# Mutating a nanobody against a bacterial GIY-YIG domain protein

The nanobody covered a surface of a bacterial GIY-YIG domain-containing protein where β-strands lie between two helices, one at the end of the chain. All structures and binding outcomes here were estimated by computation, and none was measured.

Target: MSGEEGYYIYILSCSDGTLYTGSTNNLLARLEKHNQGEGARYTRGRRPVTLVYSEFAASKSDALKRERQIKKMTRAAKLALIK

Starting nanobody: QVQLQESGGGLVQAGGSLRLSCAVSGITFSRAIMYWYRQAPGKQRELVAIIDRGDNEMYADSAKGRFTISRDNTKNTVYLQMDNLKPEDTAVYYCNANYGLNNYWGQGTQVTVSS

Backbone model:
Amino acid sequence: MSGEEGYYIYILSCSDGTLYTGSTNNLLARLEKHNQGEGARYTRGRRPVTLVYSEFAASKSDALKRERQIKKMTRAAKLALIK
Amino acid sequence: QVQLQESGGGLVQAGGSLRLSCAVSGITFSRAIMYWYRQAPGKQRELVAIIDRGDNEMYADSAKGRFTISRDNTKNTVYLQMDNLKPEDTAVYYCNANYGLNNYWGQGTQVTVSS
Repeated sequence: MSGEEGYYIYILSCSDGTLYTGSTNNLLARLEKHNQGEGARYTRGRRPVTLVYSEFAASKSDALKRERQIKKMTRAAKLALIK
Repeated sequence: QVQLQESGGGLVQAGGSLRLSCAVSGITFSRAIMYWYRQAPGKQRELVAIIDRGDNEMYADSAKGRFTISRDNTKNTVYLQMDNLKPEDTAVYYCNANYGLNNYWGQGTQVTVSS
């Protein structure tokens, strides 16, 4: 696969068992930010967080659209993506 | 029973190369997200590289351009090719598998880079 360009949509498993969905152009750095308490308000109190799903999107627009789709999913549907 | 077994560590001169392997059993390997971490003495464990189920490779800044993560789903093995090694790369290297909502860790392999 080419390149470092593009976007990732991701799901984190939080310490309380809940799931957090986001998108980013640098997933590894974003995961570190979450675990440092600098990611999102939701995850700051639910650390450590673990990456349990990722998918690539070639554009920011596609990534944001996909992120919205995943956020609307039920927990069961998200778990099906993860499994 | 899930097992992760790292190998390929050792002593190497600065500028040299090593290839780490992590053989995985007890899960459906093709569905796992695979990670390499490292921990130098007196430091916190840090994430080095990730390869997801779609073979997308992600790297820490310290590894970019020098390290390559890859996977072979027919051998249930993830690799870390480490080139142009520096003394700062000296650490115990761990593989980690995320499968479903669970994380599994190997026991680690020592990499020592002499100047």

The strands presented target Y8 and T50 to S54, with L27 and L28 on one flank and L79 to the terminal K83 on the other. Numbering is sequential along each chain, not an antibody scheme. The starting nanobody was the first baseline, and each design was built on and compared with the best so far.

## 1. R53V

Binder R53, in CDR2, hydrogen-bonded to the backbone of target L81, I82 and K83. R53V was predicted to impair binding severely. No reliable pose emerged, probably because valine cannot donate side-chain hydrogen bonds to the carbonyls at the helix end.

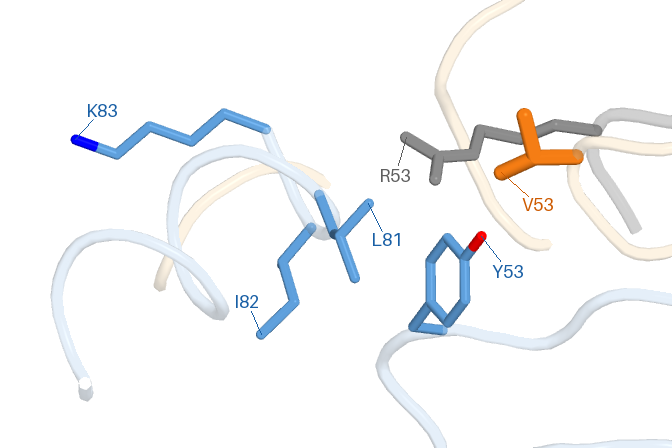
R53V overlaid on the baseline pose near target L81, I82 and K83, with the old side chain gray, the new one orange and target residues blue. In every panel, a dashed line is a polar contact in that particular model; the description keeps to bonds found in a majority of the models.

## 2. M58I

Binder M58, in CDR2, packed against target Y8, L27 and L28. For the M58I variant, the modelled interface bound far worse. Its placement was uncertain; a β-branched side chain may fit this patch poorly.

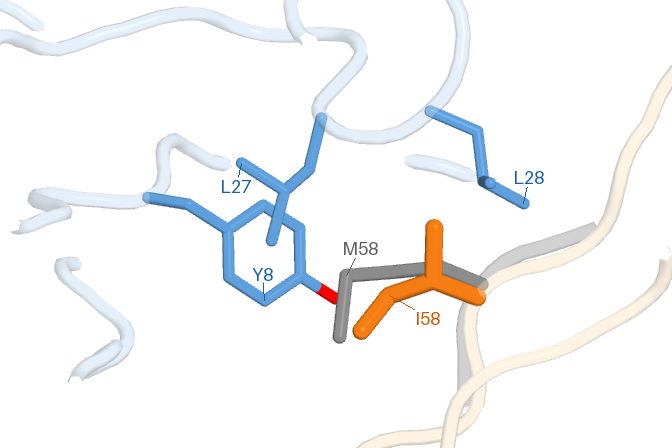
M58I beside target Y8, L27 and L28.

## 3. I33L, R53F and M58W

Binder I33, in CDR1, rested on target L51, V52 and Y53, while binder R53 held the helix end and M58 covered target Y8, L27 and L28. Computation placed I33L, R53F and M58W together far below the baseline. No convincing complex formed. Losing arginine could have sufficed, leaving the other mutations' effects unknown.

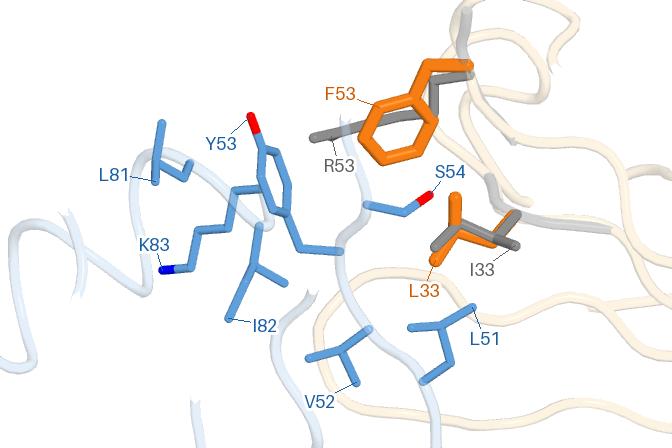
R53F and I33L overlaid on the baseline pose near target L51–S54 and L81–K83.

## 4. Y35M, R53Y and N98D

Binder Y35 (CDR1) hydrogen-bonded to the backbone of target L51, binder N98 (CDR3) touched target V52, and binder R53 bound the helix end. In the model, Y35M, R53Y and N98D strongly disfavored complex formation. The pose was unreliable. Two backbone-binding groups were gone and a charge was introduced near a nonpolar residue, so no single cause stood out.

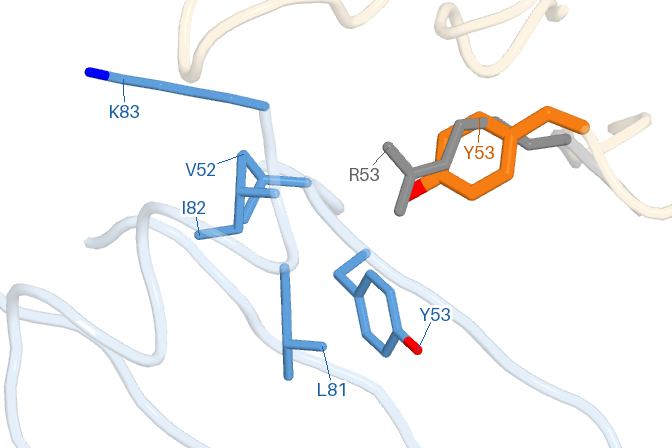
R53Y overlaid on the baseline pose near target Y53 and L81–K83.

## 5. I50P

Binder I50, in CDR2, sat against target L28 and L51. With I50P, binding was expected to decrease sharply. No dependable pose was found. Proline probably sacrificed leucine packing and, lacking a backbone NH, distorted the binder's strand.

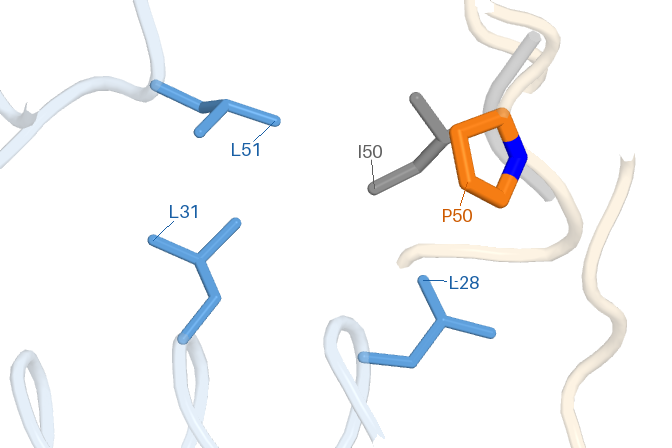
I50P beside target L28, L31 and L51.

## 6. N103Q

Binder N103, in CDR3, hydrogen-bonded to target T50. The N103Q form was predicted to perform better than the baseline. Glutamine packed against that threonine without the hydrogen bond, so its extra methylene may have allowed a closer fit. N103Q joined the baseline.

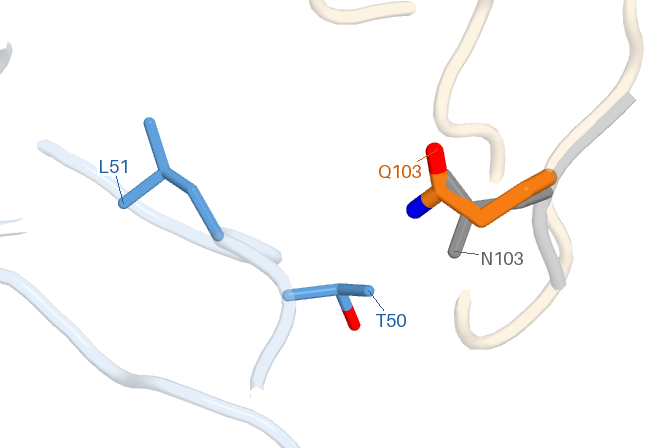
N103Q beside target T50 and L51.

## 7. Y59M

Binder Y59, in CDR2, only grazed target E4 and L28. Y59M made little difference to predicted binding. Methionine brushed target L28, consistent with a peripheral position, and was not kept.

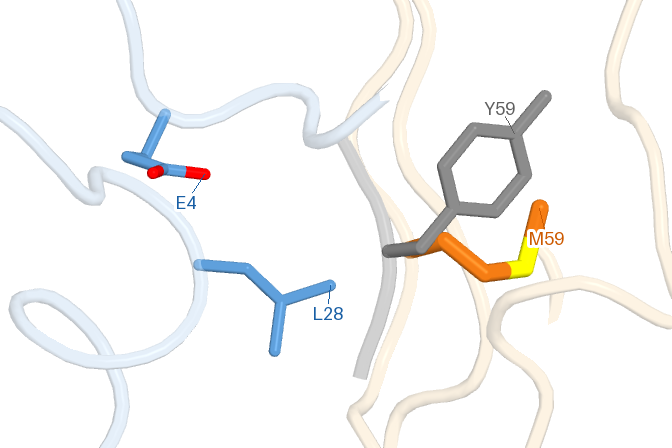
Y59M beside target E4 and L28.

## 8. M58H

Binder M58 now lay against target Y8 and L27. For the M58H variant, the modelled interface bound better. Histidine touched the same residues, so the contacts did not explain the gain. A compact, flat ring may suit the neighboring tyrosine better than methionine or isoleucine. M58H was carried forward alongside N103Q.

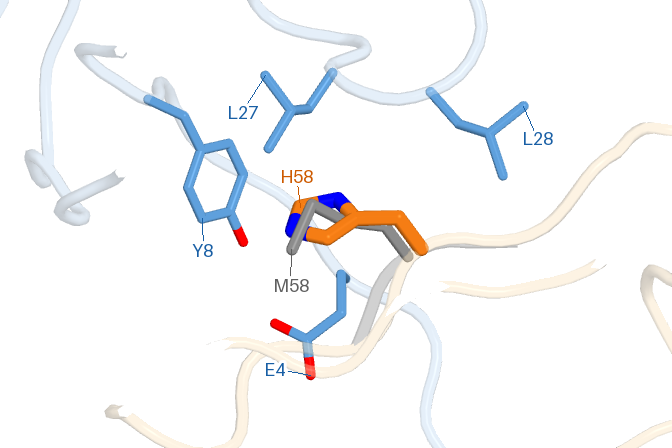
M58H beside target Y8, L27 and L28.

## 9. R53M, Y59L and Q103H

Binder R53 packed on target Y53 besides bonding to the helix end, binder Y59 skimmed target L28, and binder Q103 leaned on target T50. Computation placed R53M, Y59L and Q103H together far below the baseline. No trustworthy pose remained. Methionine is long but lacks arginine's charge and donors, a plausible cause that was not isolated.

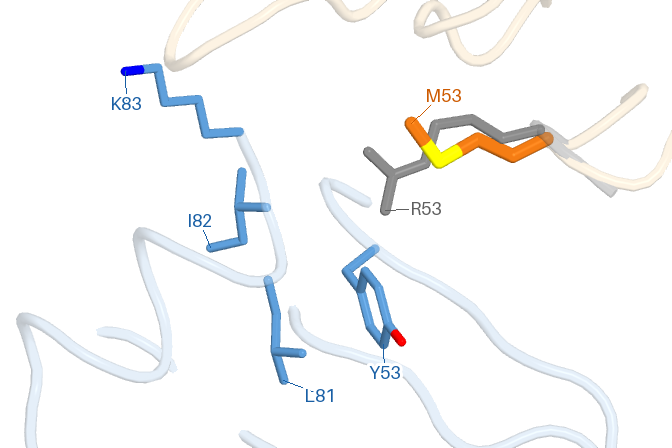
R53M overlaid on the baseline pose near target Y53 and L81–K83.

## 10. I33W

Binder I33 covered target L51, V52 and Y53. I33W appeared to strongly disfavor the modelled complex. The nanobody could not be placed with confidence, suggesting that the indole was too bulky against this strand.

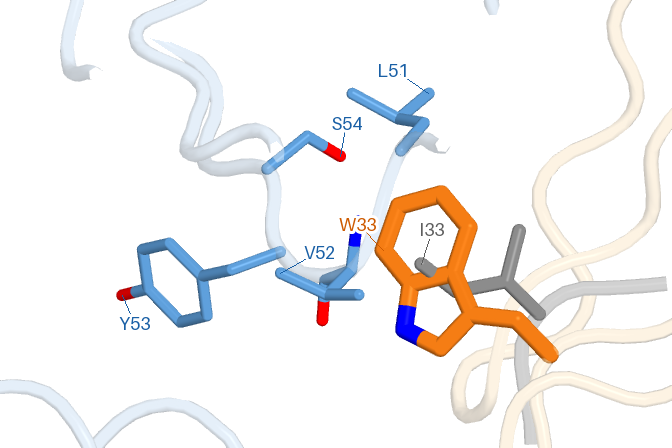
I33W beside target L51–S54.

## 11. Y59M

Binder Y59 still lightly touched target L28, now with H58 next to it. With Y59M, binding was expected to stay about level. Methionine made the same faint contact, and binder H58 gained packing on target L28 without evident benefit. The baseline stood.

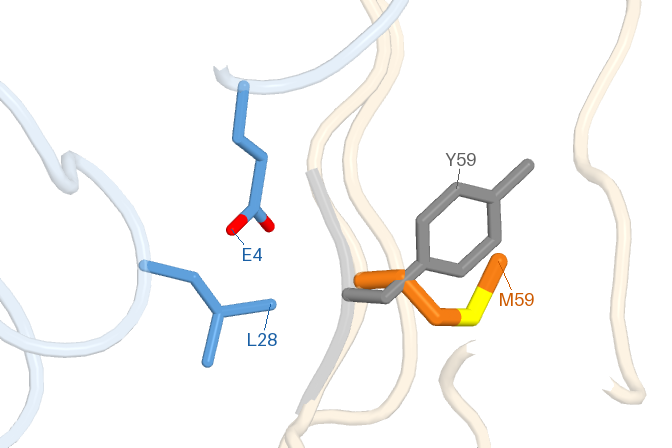
Y59M beside target E4 and L28.

## 12. I33Y, R53Y and G100Y

Binder I33 lay on the target strand, binder R53 gripped the helix end, and binder G100, in CDR3, hardly reached target V52 and I82. The I33Y, R53Y and G100Y form was predicted to perform far worse.

Binder Y33 kept the strand packing and added a hydrogen bond to the backbone of target S54. Binder Y100 met target K83, and binder H58 reached target L28. However, binder Y53 only brushed the target, and binder N56 lost target Y8. The new contacts probably could not replace arginine's hydrogen bonds.

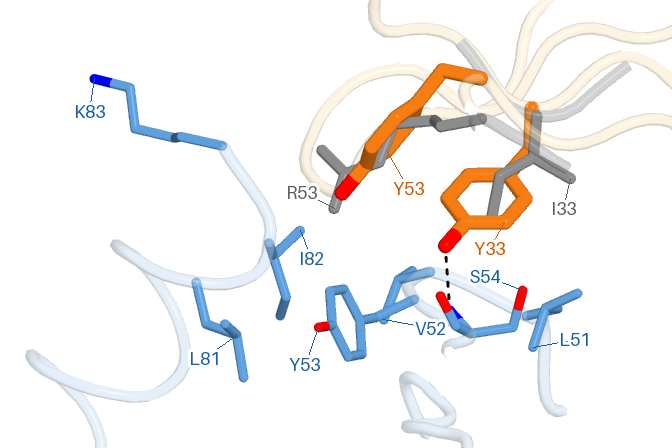
I33Y and R53Y beside target L51–S54 and L81–K83.

## 13. L101Y

Binder L101, in CDR3, nestled among target V52, L79 and I82. L101Y greatly impaired predicted binding. Tyrosine kept target L79 and I82 but lost V52, although binder H58 again gained target L28. The longer ring probably fitted poorly between strand and helix.

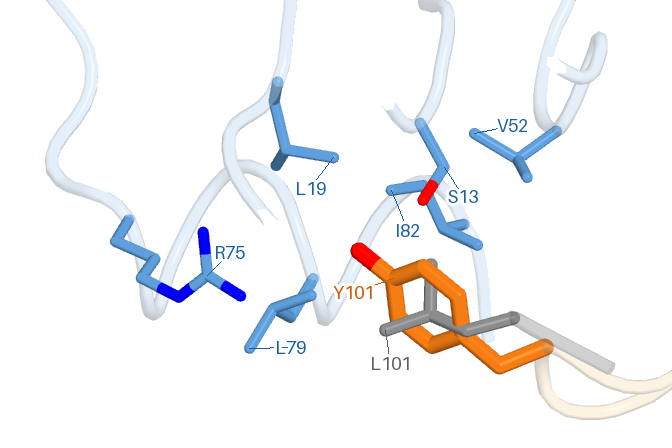
L101Y beside target V52, L79 and I82.

## 14. Y59M, N98V and G100Y

All three binder residues made only glancing contacts: Y59 with target L28, N98 with target L51 and V52, and G100 with target V52 and I82. With Y59M, N98V and G100Y, the modelled interface bound better.

Binder V98 packed on target T50 and V52, and binder Y100 spread across target L79, I82 and K83. Binder M59 stayed marginal, while binder H58 packed on target L28 and binder Q103 hydrogen-bonded to target T50. Since Y59M alone had been neutral, fuller CDR3 packing was the likely reason, though neither CDR3 mutation was tested alone. All three joined the baseline.

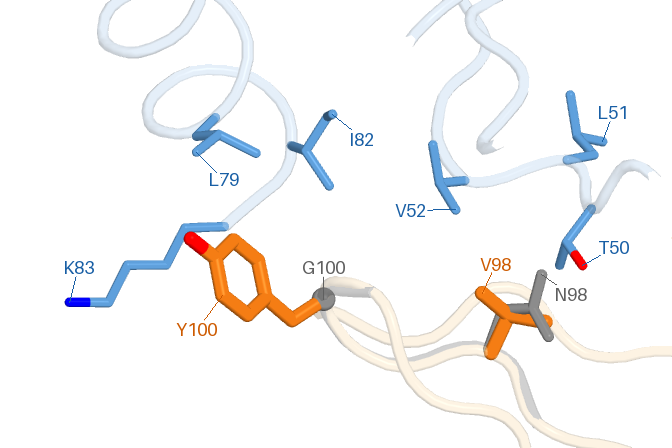
G100Y and N98V beside target T50, V52, L79, I82 and K83.

## 15. L101I

Binder L101 still packed on target V52, L79 and I82. Computation placed L101I about level with the baseline. Isoleucine touched all three more lightly, but its similar size and nonpolar character apparently sufficed. Leucine was retained.

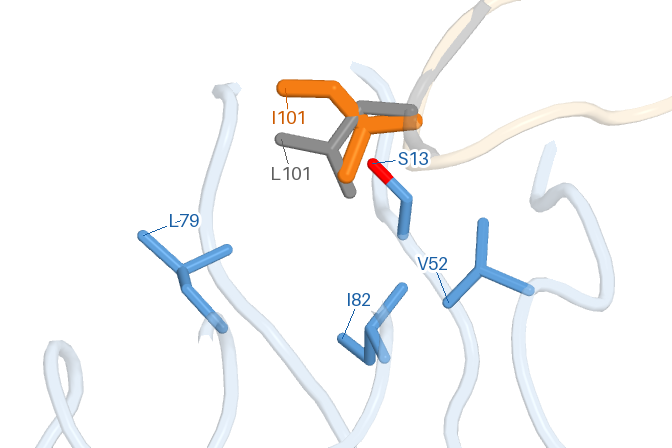
L101I beside target V52, L79 and I82.

## 16. L101Y

Binder L101 occupied the same site among target V52, L79 and I82, now beside binder Y100. L101Y was predicted to disfavor complex formation. Tyrosine merely grazed target S13, V52 and L79 and lost I82, again suggesting a poor fit. It was not kept.

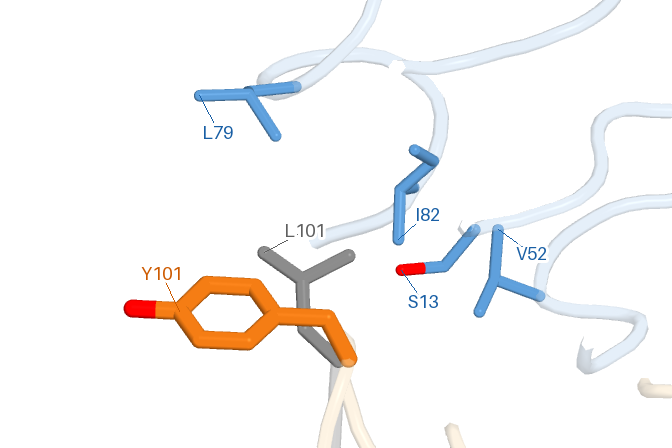
L101Y beside target S13, V52, L79 and I82.

## The overall best design

Design 14 was the best, carrying M58H, Y59M, N98V, G100Y and N103Q. It was predicted to bind far better than the starting nanobody, with a confidently modelled interface that included a salt bridge from binder framework K64 to target E4.

Final nanobody: QVQLQESGGGLVQAGGSLRLSCAVSGITFSRAIMYWYRQAPGKQRELVAIIDRGDNEHMADSAKGRFTISRDNTKNTVYLQMDNLKPEDTAVYYCNAVYYLNQYWGQGTQVTVSS

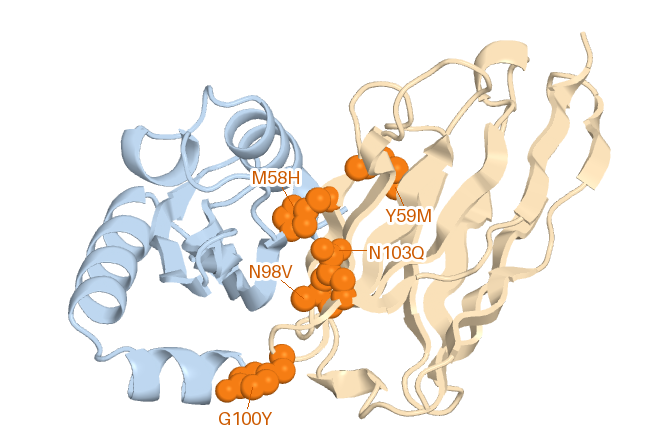
The final complex, with the target pale blue, the binder pale orange and side chains that differ from the start as orange spheres.

## What this target wants

The predictions favor arginine at binder position 53, bonding to the backbone of target L81–K83; every design lacking it fared far worse. They also favor medium-sized aliphatic binder residues on the nonpolar surface: I33 over target L51–Y53, I50 against target L28 and L51, and leucine or isoleucine at 101 among target V52, L79 and I82.

Around that core, the models prefer binder H58 by target Y8, Q103 on target T50, and V98 with Y100 spanning strand and helix. Binder Y35 and D52 supplied hydrogen bonds to target L51 and S54, though their individual worth was untested. Binder position 59 accepted tyrosine or methionine. In the binder, the predictions argue against replacing R53, and against tryptophan at 33, proline at 50, isoleucine at 58 and tyrosine at 101.